# A nanobody against halobacterial TrkA

The target is the potassium transporter TrkA from Halobacteria, possibly a single domain of it.

Target sequence: MSLSRPTGTDRAEEEPADYCVLSGDSVGSEIADRLHADGHDVQLLDVGPPVDDSREPQSPVVAELDGVPTVVVATRSDGRNLLLAQQAETRFDVDRVLVLVHDPPRLESFEAAGHEPVCATTALSDAVIDEL

Starting nanobody, numbered sequentially along the chain: QVQLVETGGGLVQPGGSLRLSCAASGFILDILYSGWARQVPGKGLEWVSYIFDDDSTYYQDSVKGRFTISRDNAKSTVYLQMNSLKPEDTAVYYCATLGLVRSIGGFEDSWGQGTQVTVSS

All structures and outcomes here are computed predictions, and no binding was measured.

## L32D

In silico, the L32D mutant's affinity falls far below that of the starting design, the initial template. The binder's L32, in CDR1, rests against target G79, L82, R106 and F110, whereas the aspartate mutant has no reliable placement. A carboxylate is probably costly to bury in this largely nonpolar patch, even with an arginine nearby.

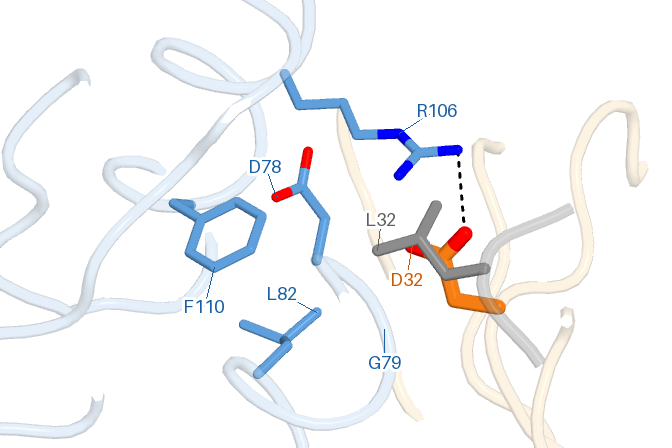
L32D, with the old side chain in gray, the new one in orange, and target D78, G79, L82, R106 and F110 in blue. These views use one predicted model apiece and draw its polar contacts as dashes; the text goes by what most predictions agree on, which may be fewer bonds.

## F52M

For the binder carrying F52M, predicted association is strongly disfavored relative to the template. The CDR2 phenylalanine lies across target G79, R80 and L83; methionine keeps G79 and R80 but loses L83. The binder shifts, and its L32, Y33 and Y50 lose touch with target F110, G79 and L83, respectively. A flexible chain seems a poor substitute for a flat ring against this helix.

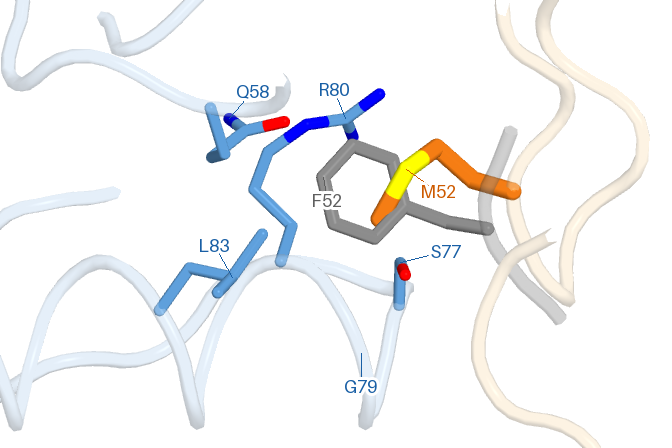
F52M with target Q58, S77, G79, R80 and L83.

## F52D

With F52D in place, the binder is predicted to underperform the template by a wide margin. No dependable binding mode replaces the ring's contacts. Aspartate could in principle pair with target R80, but it offers little nonpolar surface to cover G79 and L83.

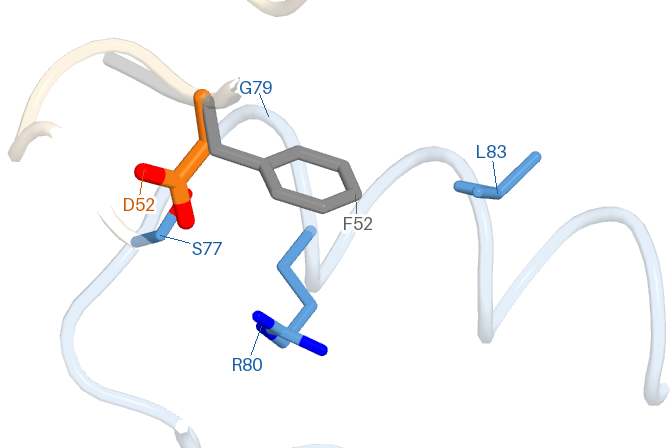
The F52D mutant laid onto the template's pose, with target S77, G79, R80 and L83.

## T57Y

T57Y, in CDR2, greatly weakens modelled binding. The threonine only grazes target R80, and tyrosine finds no lasting partner. The binder moves, bringing its W47 against target R55 and its D53 against D78 and R106. Meanwhile, binder Y33 and Y50 leave target G79 and L83, and binder S56 loses its hydrogen bond to R80. The added bulk may disturb how CDR2 sits.

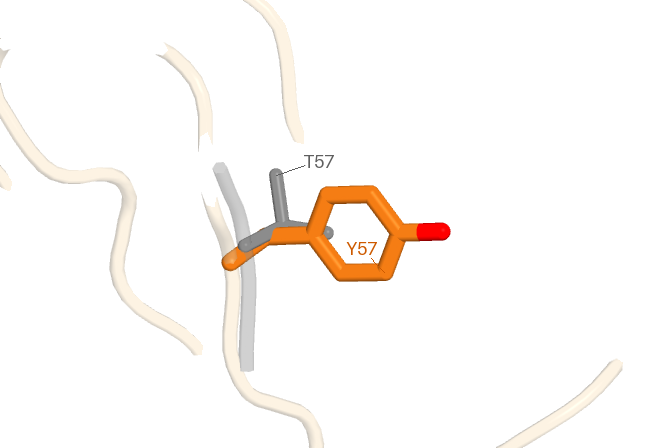
T57Y, with the old binder laid onto the new pose and no target residue close enough to draw.

## L32A

If the binder acquires L32A, the complex is expected to be far less stable, and its geometry becomes uncertain. Alanine adds no charge, so this result suggests that simply losing leucine's reach toward target L82 and F110 is damaging.

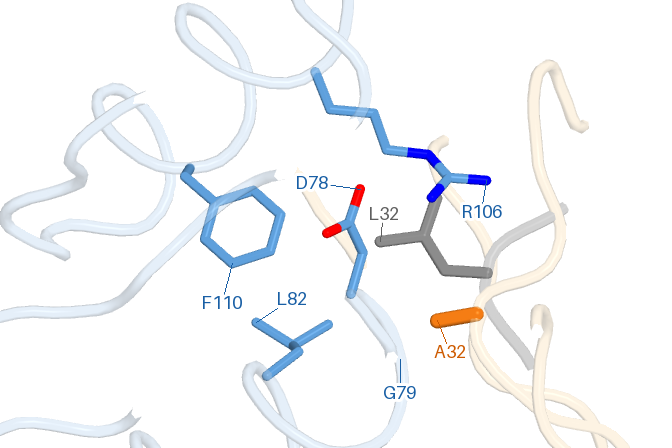
L32A with target D78, G79, L82, R106 and F110.

## L32V

The L32V mutant's computed affinity also drops sharply, again without a trustworthy pose. Valine is hydrophobic, but it is shorter than leucine and branches next to the backbone. With the aspartate and alanine results, this suggests that the patch needs leucine's length and shape as well as its nonpolar character.

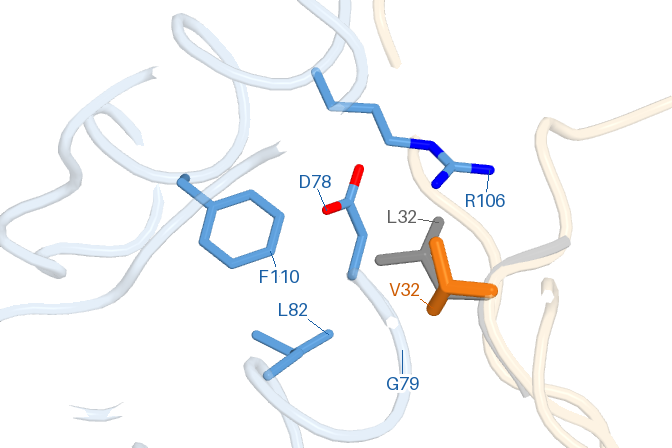
L32V with target D78, G79, L82, R106 and F110.

## I31V

For the binder carrying I31V, predicted association is favored over the template. Isoleucine and valine alike only brush target R106 from CDR1. Elsewhere, binder Y58 gains contact with target Q58, while binder D53 loses its packing against S77 but keeps the hydrogen bond. These contacts do not clearly explain the gain. I31V joins the template.

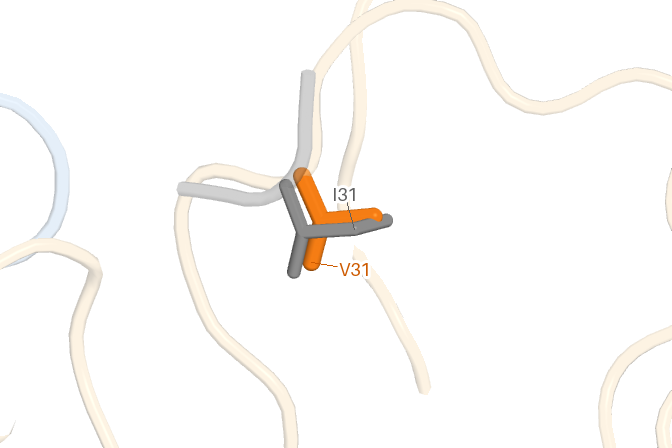
I31V, with no target residue close enough to draw.

## F107W

With F107W, the binder is predicted to fall well short of the new template. This CDR3 phenylalanine nestles among target L82, S109, F110 and A113, spanning two helices. Tryptophan loses A113 while keeping the others, and binder Y58 parts from target Q58. The larger ring probably cannot settle as well between the helices.

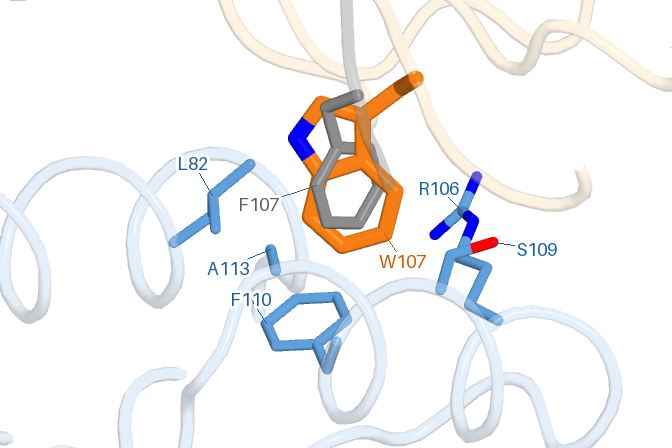
F107W with target L82, R106, S109, F110 and A113.

## S56D

S56D, in CDR2, weakens predicted binding. Serine touches target P49 and hydrogen-bonds to R80; aspartate forms a salt bridge with R80 and gives up P49. The new charge pair may not repay the cost of stripping water from it, particularly in a loop already rich in aspartates.

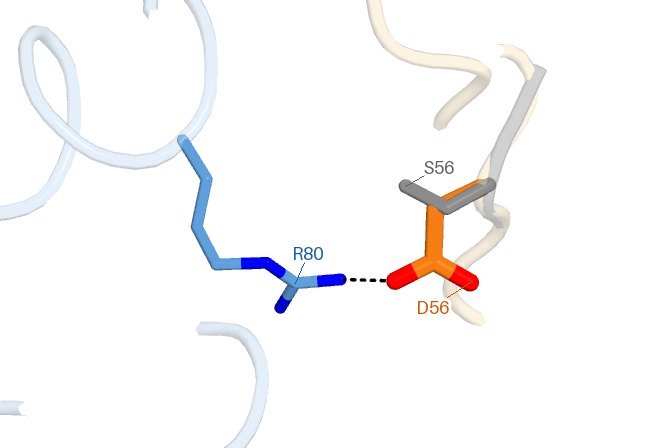
S56D and target R80, with the old binder laid onto the new pose.

## F52I

Assuming the binder takes on F52I, the modelled complex is much less stable. The ring's contacts with target G79, R80 and L83 give way to an unresolved binding mode. As with methionine, hydrophobicity alone seems insufficient: a branched chain lacks the broad face that can lie over a glycine.

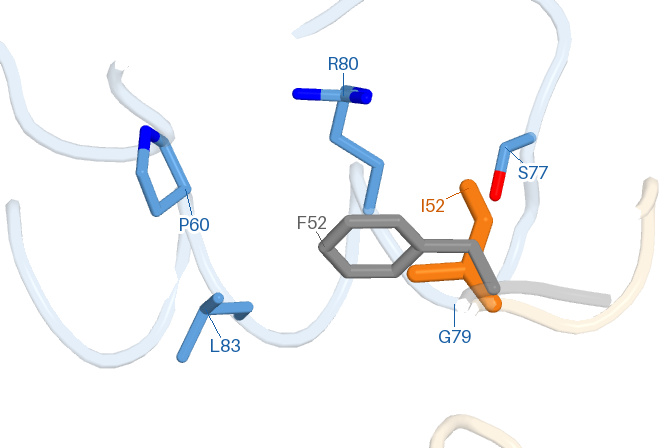
The F52I mutant laid onto the template's pose, with target P60, S77, G79, R80 and L83.

## D54P

In silico, D54P brings a steep decline in affinity. The CDR2 aspartate sits against target S77, and the proline mutant cannot be placed with confidence. Proline removes a backbone NH and restricts the chain, so it may distort the turn that presents binder F52 and D53, though the lost side chain could also matter.

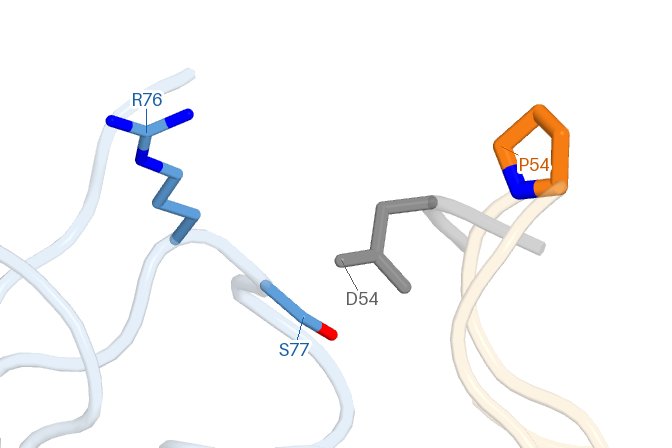
The D54P mutant laid onto the template's pose, with target R76 and S77.

## F52D with V31 present

For the binder carrying F52D on the current template, computed association is strongly disfavored, as it was on the starting design. Again no convincing pose emerges, so V31 does not appear to compensate for losing the ring over target G79, R80 and L83.

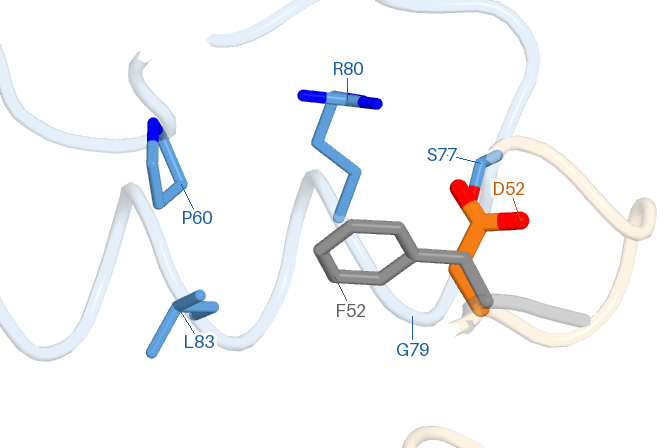
The F52D mutant laid onto the template's pose, with target P60, S77, G79, R80 and L83.

## F52H

With F52H, the binder is expected to bind far more weakly than the template, and its position is poorly defined. Histidine keeps a flat ring but is smaller and more polar. Taken together, the substitutions here suggest that the surface around target G79 and L83 needs a ring that is both broad and nonpolar.

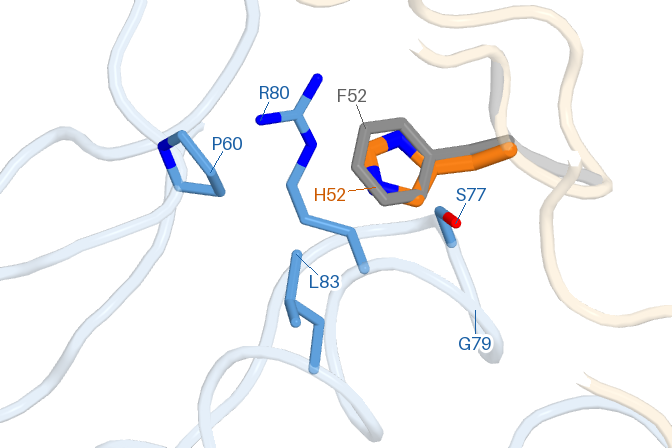
The F52H mutant laid onto the template's pose, with target P60, S77, G79, R80 and L83.

## L98T

L98T, in CDR3, strengthens predicted binding. Leucine presses against target L82, which threonine scarcely reaches. Binder Y33 now meets L82, and the backbone of binder G105 hydrogen-bonds to target S109. Binder D53's hydrogen bond to the target D78 backbone is lost, as is the contact between binder Y58 and target Q58. The smaller residue may let its neighbors settle closer to the target. The template now carries I31V/L98T.

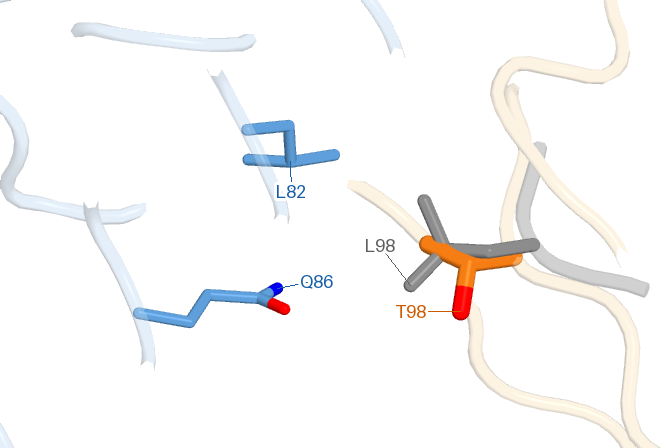
L98T with target L82 and Q86.

## D53S

Should the binder acquire D53S, the complex is predicted to be far less stable. The CDR2 aspartate hydrogen-bonds to target S77 and the G79 backbone and forms a salt bridge with R106, despite the like-charged D78 nearby. With serine, the binder adopts a different pose, and this residue only skims target P57. The carboxylate likely anchors the binder at the start of the helix, where backbone NH groups welcome a negative charge.

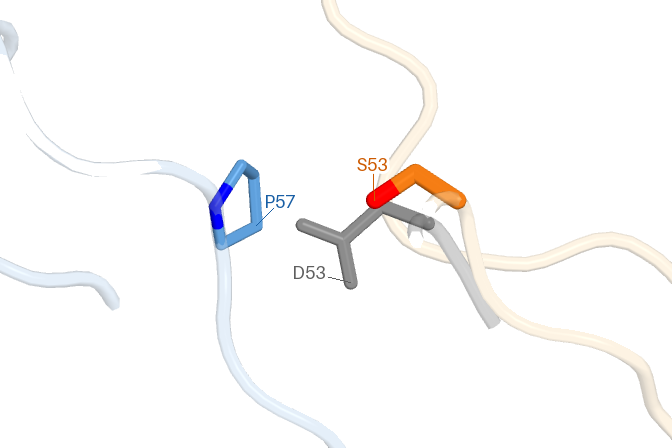
D53S and target P57, with the old binder laid onto the new pose.

## L100I

The L100I mutant's computed affinity improves on the template's. In CDR3, leucine makes only glancing contact with target R106 and S109, while isoleucine fits firmly against both. Moving the branch toward the backbone seems to suit this helix face without adding bulk. L100I is kept.

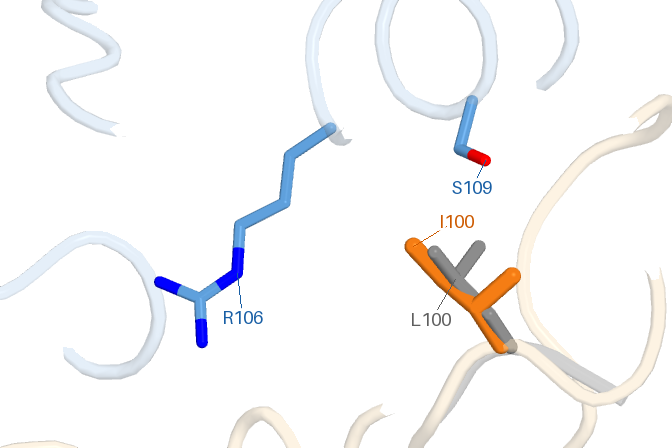
L100I with target R106 and S109.

## What the target wants

The best design is I31V/L98T/L100I, predicted to bind far better than the starting nanobody and with a confidently modelled interface.

Final sequence: QVQLVETGGGLVQPGGSLRLSCAASGFILDVLYSGWARQVPGKGLEWVSYIFDDDSTYYQDSVKGRFTISRDNAKSTVYLQMNSLKPEDTAVYYCATTGIVRSIGGFEDSWGQGTQVTVSS

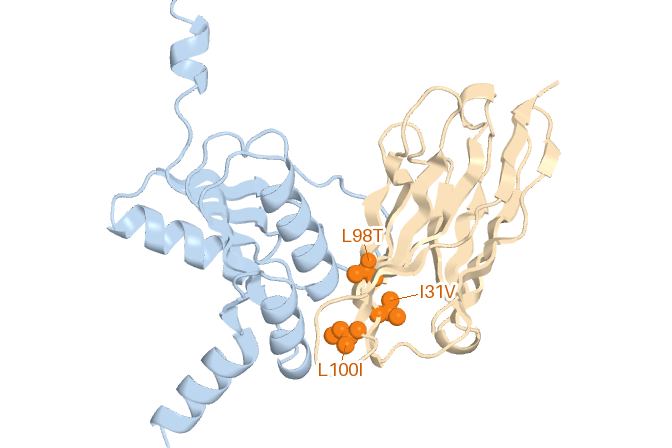
The final complex, with the target in pale blue, the binder in pale orange and the side chains that differ from the start as orange spheres.

The predictions favor nonpolar coverage of the target's two helices, around G79, L82 and L83 and from R106 to A113. On the binder, that means leucine at 32, phenylalanine at 52 and 107, and isoleucine at 100. Binder Y33 and Y50 also cover target L83, and Y33 hydrogen-bonds to Q86, but neither tyrosine was varied.

Among the binder's polar contacts, the predictions favor aspartate at 53, facing target S77, G79 and R106, and serine over aspartate at 56, facing R80. Binder D30 also pairs with R106, though its contribution is untested.

The modelled gains come from modest edits at lightly engaged binder positions, including the smaller V31 and T98. The predictions argue against shortening or charging L32, replacing F52 with an aliphatic or polar residue, enlarging F107 or T57, removing the D53 carboxylate, or putting proline at 54.